Client: Which surface of the target does this antibody Fv cover?

Consultant: One face of a helix and the edge of a neighbouring strand, on a HicB family antitoxin from a type II toxin-antitoxin system of Euryarchaeota. Every structure and binding outcome here is computed, not measured.

Client: Here is the target: MEYRIRLKKGRDGYYVAQCLEVPGAISQGRTKAEALRNAKEALQLVLEVLREDARKGEVARVRVNA

And the starting Fv: VH: EVQLVQSGAEVKKPGESLKISCKGSGYNFALSIMGWVRQMPGKGLEWMGIIDPYASATRYSPSFQGQVTISADKSISTAYLQWSSLKASDTAMYYCARRLNGDSDKSFWGQGTLVTVSS VL: DIVMTQSPDSLAVSLGERATINCKSSQSLFDSDDNENLLAWYQQKPGQPPKLLIYWASRRGSGVPDRFSGSGSGTDFTLTISSLQAEDVAVYYCQQYLNLIATFGQGTKVEIK

How do they meet?

Consultant: Numbering runs sequentially along each chain, not by an antibody scheme. Binder residues carry VH or VL; unlabelled ones are the target's. VH L31 lies along the strand, hydrogen bonding through its backbone to S27. On the helix, VH I33, VH A57 and VL L100 surround L45, while R37, K40, E41 and E48 form salt bridges with the binder. Each candidate is built on and compared with the incumbent, the best design so far.

Client: Is VH I33W + VL D31Y an upgrade? The isoleucine rests against E41 and L45, and the aspartate pairs with K40.

Consultant: No, a large predicted downgrade. No reliable bound arrangement emerges, so contacts cannot explain it. Tryptophan may be too bulky, but the tyrosine also removes a charge.

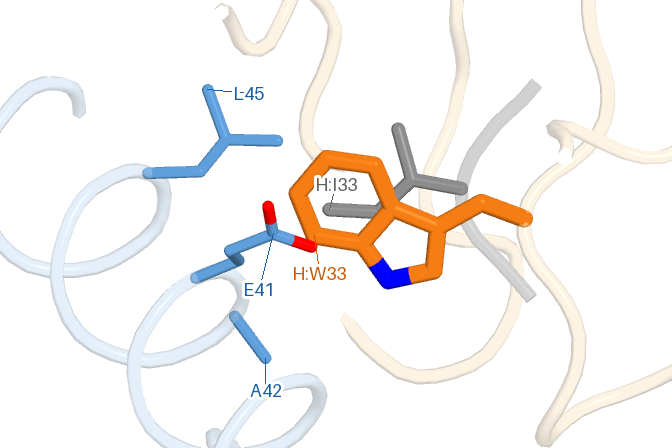
VH I33W beside E41, A42 and L45, with the old side chain gray, the new one orange and target residues blue. These views use one predicted model apiece and draw its polar contacts as dashes; the description keeps to bonds found in a majority of the models.

Client: With VH D103I + VL L100R, would the binder hold more firmly? The aspartate pairs with R37 but sits near E34; the leucine touches E41, Q44 and L45.

Consultant: No, about as firmly in the prediction, so the incumbent stays. The isoleucine still meets R37, and the arginine hydrogen bonds to Q44 while touching L45. VL Y97 gains a hydrogen bond to E41, but VH R99 and VH N101 lose their bonds to E41 and N38. Gains and losses may cancel.

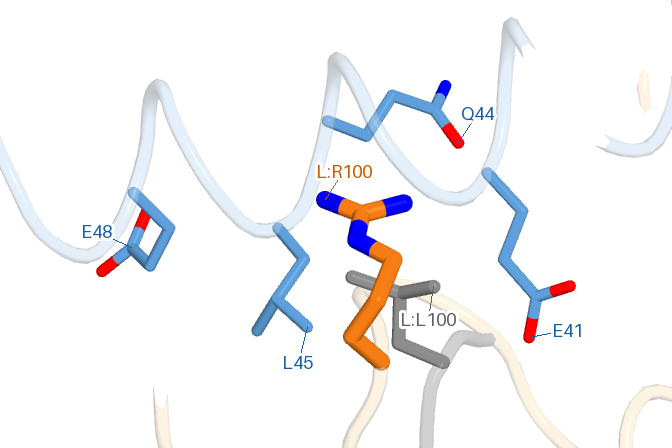
VL L100R with E41, Q44, L45 and E48.

Client: How would VH I50V + VH Y54N fare? The isoleucine grazes L45, and the tyrosine covers G24 and I26.

Consultant: Likely worse than the incumbent. Valine still grazes L45, but asparagine hardly reaches G24 and I26, and VH D103 loses R37 as VL D31 picks it up. Losing the ring's broad surface is a plausible cause.

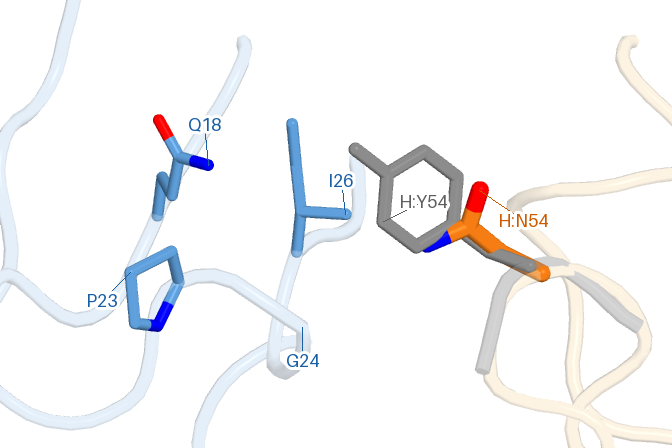
VH Y54N with Q18, P23, G24 and I26.

Client: True or false: VH D52Q + VH T58I binds about as well as the incumbent. The aspartate only skims G24, A42, L45 and V46, and the threonine L45 and V49.

Consultant: False; it is predicted to bind better and becomes the incumbent. Glutamine hydrogen bonds to the backbone of G24 and I26, and VH A55 settles against G24, while the isoleucine stays marginal. Glutamine's extra reach probably matters, though the edits come together.

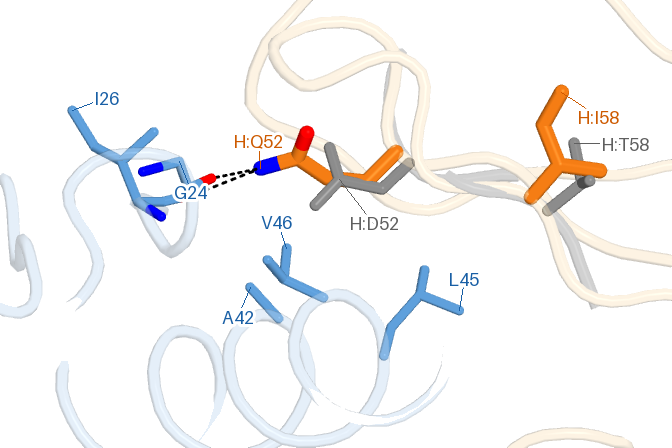
VH D52Q + VH T58I with G24, I26, A42, L45 and V46.

Client: Is VH Q52Y + VH I58T + VL D31N an upgrade? The glutamine has those backbone bonds, the isoleucine brushes L45 and V49, and the aspartate now has no stable partner.

Consultant: No, a computed downgrade. Tyrosine keeps the bonds and adds contact with A42 and V46; the other edits add nothing. However, VH I33 loses L45 and VH A55 loses G24, suggesting that the ring displaces its neighbours.

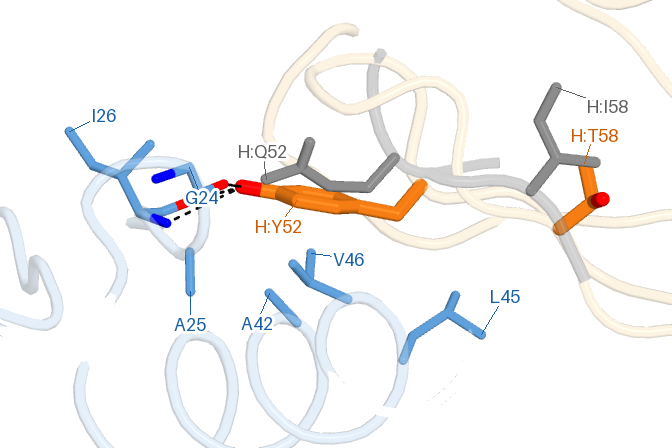
VH Q52Y + VH I58T with G24, I26, A42, L45 and V46.

Client: Would VH I33V + VL D33N + VL L100F grip more firmly? The isoleucine and leucine both meet E41 and L45, the leucine also Q44, and the aspartate pairs with K40.

Consultant: No, the expected grip is far weaker. The complex is too uncertain to read contacts from. Reshaping two side chains around L45 while removing a salt bridge may be too disruptive.

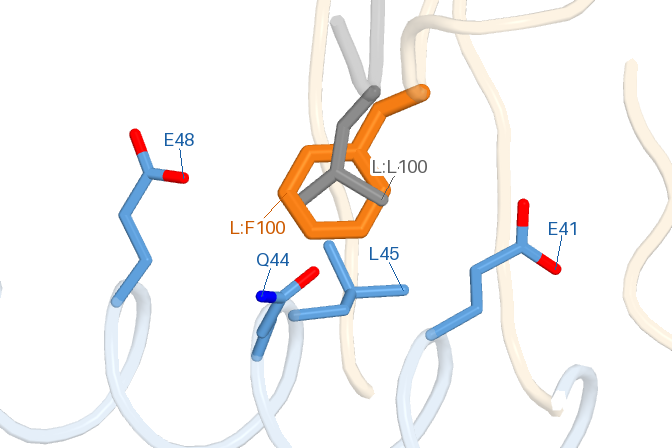
VL L100F with E41, Q44, L45 and E48.

Client: How would VH Q52Y + VL D34E compare? The glutamine bonds to G24 and I26, and the aspartate pairs with R37.

Consultant: Likely worse than the incumbent. Glutamate preserves the salt bridge, and tyrosine again keeps the backbone bonds and reaches A42 and V46, while VH A55 again leaves G24. That repetition casts suspicion on the ring: added contact need not mean a better fit.

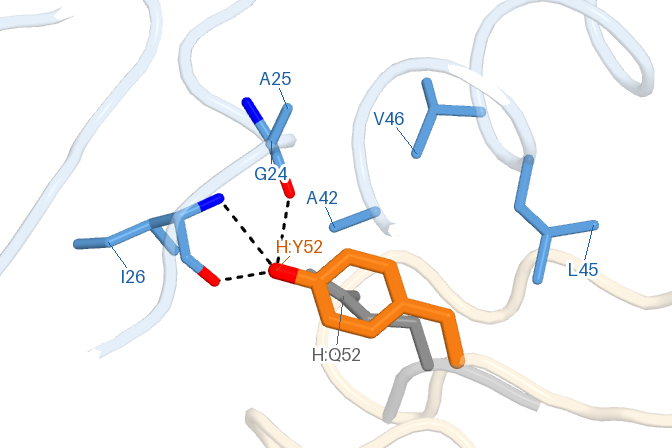
VH Q52Y with G24, I26, A42, L45 and V46.

Client: True or false: VH I33V + VH N101S leaves binding about equal. The isoleucine touches E41 and L45; the asparagine hydrogen bonds to N38.

Consultant: False; modelled binding is worse. Serine keeps the N38 bond, whereas valine retains only L45. The shorter side chain may leave a gap over E41.

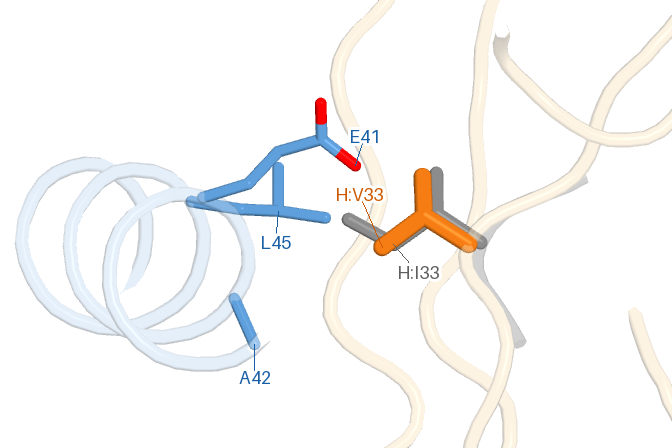
VH I33V with E41, A42 and L45.

Client: Is VH L31I + VH N101D an upgrade? The leucine lies along I26, S27 and Q28, and the asparagine holds N38.

Consultant: No, more of a predicted sidegrade, and it isn't kept. Isoleucine preserves the strand contacts, including the backbone bond, and aspartate still bonds to N38. Both seem to do their predecessors' jobs. A new salt bridge from VH D105 to R30 brings no evident net gain.

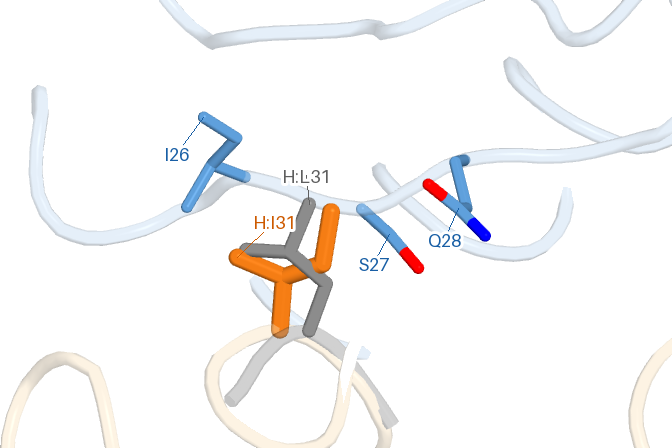
VH L31I with I26, S27 and Q28.

Client: Would VH I33R + VH A57L hold on more firmly? The isoleucine sits on E41 and L45, the alanine on L45, V46 and V49.

Consultant: No, less firmly, as computed. Arginine pairs with E41 and bonds to S27 and the N38 backbone, while leucine keeps the alanine's partners. Yet VH Q52 and VH A55 both lose G24, and VH L31 loses Q28. The added bulk may pry that side loose.

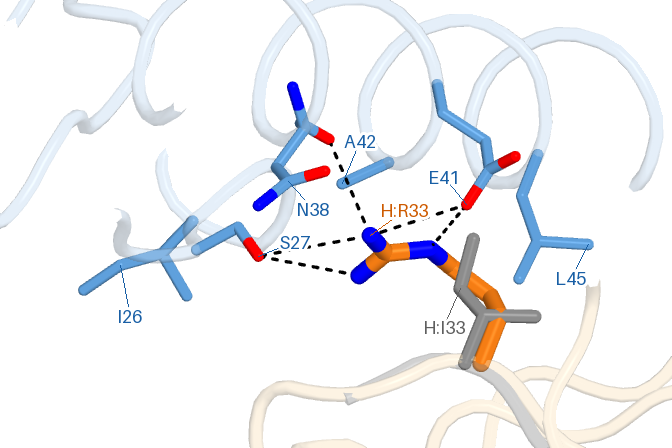
VH I33R with I26, S27, N38, E41, A42 and L45.

Client: Were the binder to carry VH R99Q + VL L100R, how would it fare? VH R99 pairs with E41, and the leucine meets E41, Q44 and L45.

Consultant: Likely far worse. Glutamine scarcely reaches E41; the new arginine touches Q44 and pairs with E48, but leaves E41 and L45. Since VL L100R also appears in a neutral candidate, losing the charge at VH 99 is suspect, although the backgrounds differ.

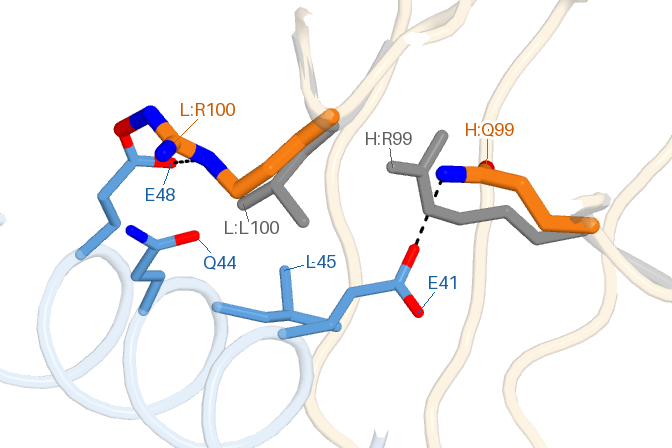
VH R99Q + VL L100R with E41, Q44, L45 and E48.

Client: True or false: VH R59L + VL L38Y + VL R60L roughly matches the incumbent. VH R59 forms a salt bridge with E48; neither VL residue has a lasting contact.

Consultant: False; predicted binding improves, and all three edits carry forward. VH L59 lies against L45 and E48, VL Y38 grazes E41, and VL L60 stays clear, while VL L100 slips off E41. Nonpolar cover for L45 may be worth more than a salt bridge competing with water.

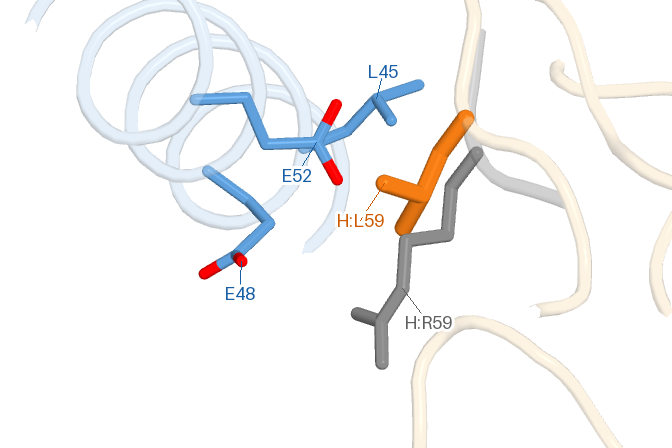
VH R59L with L45, E48 and E52.

Client: Is VH R99K + VH D105E an upgrade? In this incumbent the arginine only brushes E41, and the aspartate has no consistent partner.

Consultant: Yes, a predicted upgrade, and the new incumbent. Lysine rests against E41 and restores the salt bridge, and VH N101 gains contact with R37 and E41, including a bond to the R37 backbone. The glutamate stays unengaged, so a better-fitting positive group is the likelier explanation.

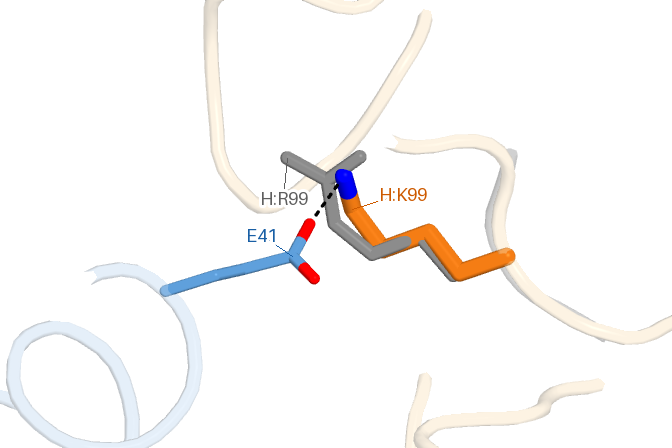
VH R99K with E41.

Client: Would VH K99L + VL L100D hold more firmly? The lysine pairs with E41, and VL L100 covers Q44 and L45.

Consultant: No, far less firmly in the model. VH L99 falls out of contact. The aspartate touches Q44 and bonds to the L45 backbone, but sits close to E48. Removing a positive charge and adding a negative one probably suits this acidic stretch poorly.

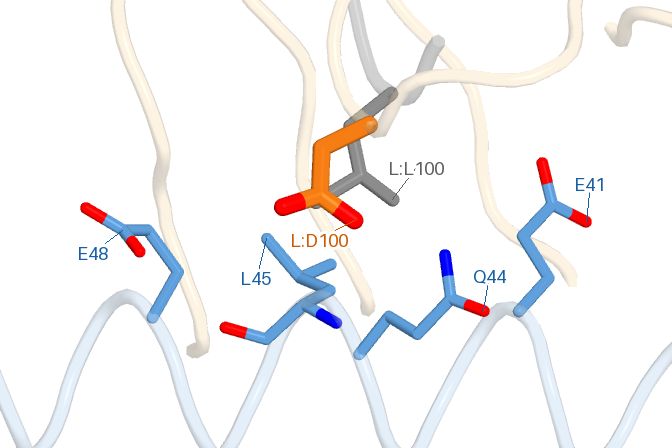
VL L100D with E41, Q44, L45 and E48.

Client: How would VH Y54F + VL L100G do? The tyrosine lies on G24 and I26, the leucine on Q44 and L45.

Consultant: Likely far worse than the incumbent. Phenylalanine keeps the ring's contacts, but glycine keeps none of the leucine's, and VH N101 withdraws from R37 and E41. The missing leucine looks more costly than the missing hydroxyl, though neither is isolated.

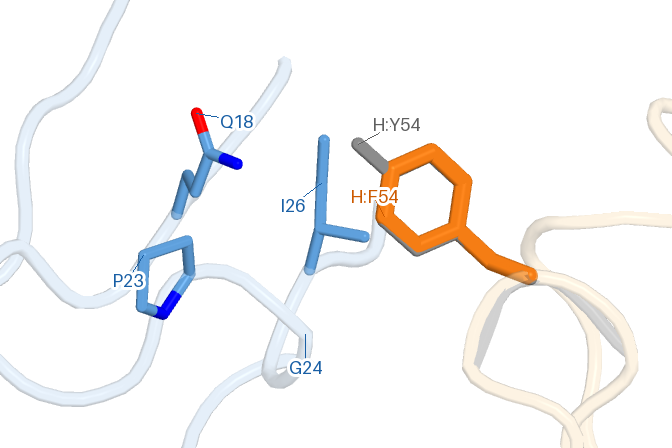
VH Y54F with Q18, P23, G24 and I26.

Client: True or false: VH Q52Y + VH L59R binds on par with the incumbent. The glutamine bonds to G24 and I26; the leucine touches L45 and E48.

Consultant: False; computed binding is far worse. Arginine regains the E48 salt bridge but gives up L45. Tyrosine makes its earlier contacts, and VH A55 once more loses G24. The two costs may add up.

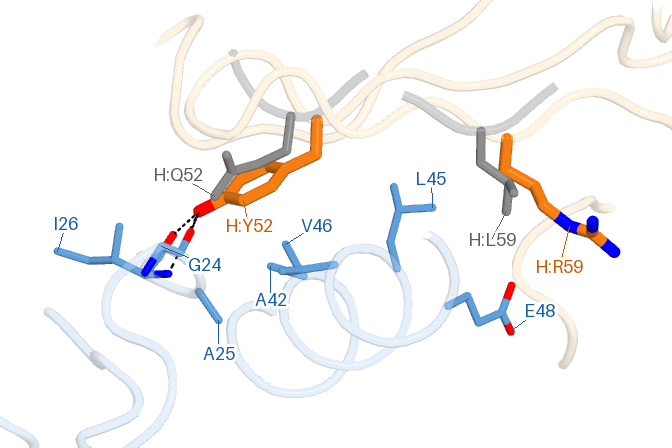
VH Q52Y + VH L59R with G24, I26, A42, L45, V46 and E48.

Client: Is VH I33E + VH Q52K an upgrade? The isoleucine meets E41 and L45, and the glutamine holds the G24 and I26 backbone.

Consultant: No, a steep predicted downgrade. Glutamate keeps the isoleucine's partners but puts a negative charge beside E41. Lysine bonds to I26 and touches A42, without the G24 bond. Repulsion and poorer hydrogen bonding could both contribute.

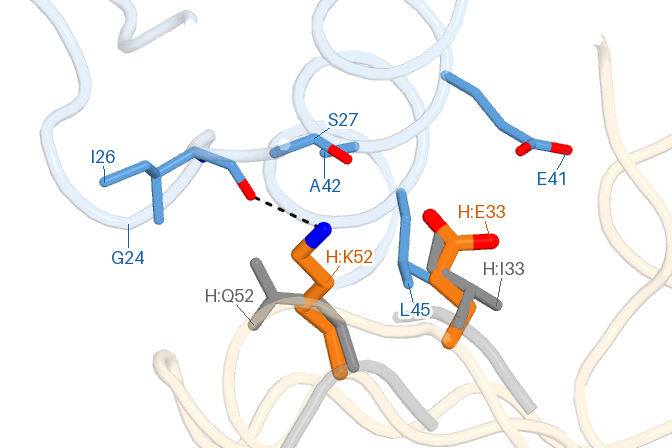
VH I33E + VH Q52K with G24, I26, S27, E41, A42 and L45.

Client: Would VH I50L + VH I58V + VH L100F tighten the hold? VH I50 now presses on L45, while VH I58 grazes V49 and VH L100 grazes E41.

Consultant: No, the predicted hold is much looser. VH L50 loses L45, as does VH A57, and VH N101 leaves R37; the other two edited positions stay peripheral. Side-chain branching at VH 50 may matter, but indirect effects of the other edits remain possible.

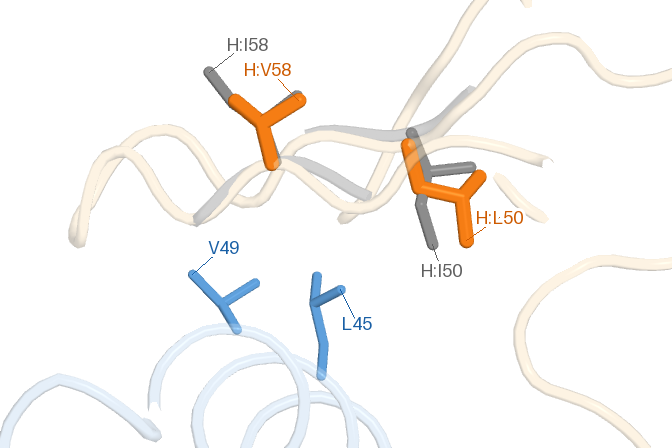
VH I50L + VH I58V with L45 and V49.

Client: Which design is best overall?

Consultant: The one carrying VH D52Q + VH T58I + VH R59L + VH R99K + VH D105E + VL L38Y + VL R60L. It is predicted to bind far better than the start, with a confidently modelled interface: VH: EVQLVQSGAEVKKPGESLKISCKGSGYNFALSIMGWVRQMPGKGLEWMGIIQPYASAILYSPSFQGQVTISADKSISTAYLQWSSLKASDTAMYYCARKLNGDSEKSFWGQGTLVTVSS VL: DIVMTQSPDSLAVSLGERATINCKSSQSLFDSDDNENYLAWYQQKPGQPPKLLIYWASRLGSGVPDRFSGSGSGTDFTLTISSLQAEDVAVYYCQQYLNLIATFGQGTKVEIK

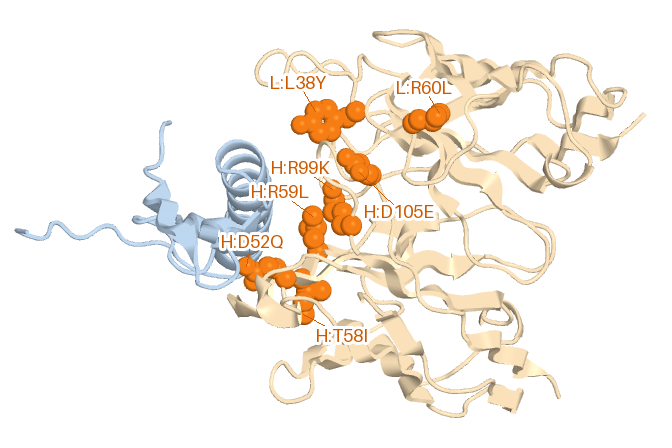
The whole final complex, target pale blue and binder pale orange, with side chains that differ from the start as orange spheres.

Client: So what does this target want from a binder?

Consultant: The edits come in groups, so individual preferences are inferences. Around L45, the predictions favor a fitted nonpolar cover: VH I33, VH I50, VH A57, VH L59 and VL L100. Along G24 to S27, they favor glutamine at VH 52 for backbone hydrogen bonds, an aromatic ring at VH 54, and leucine or isoleucine at VH 31. The charged part of the helix suits lysine at VH 99 opposite E41, a small hydrogen-bonding residue at VH 101 for N38, and acids at VL 33 for K40 and at VL 34 and VH 103 for R37.

They disfavor resizing or charging VH 33, tyrosine or lysine at VH 52, a neutral residue at VH 99, glycine at VL 100, and acids facing E41 or E48. Above all, they favor keeping L45 covered and G24 held over adding contacts that disturb either.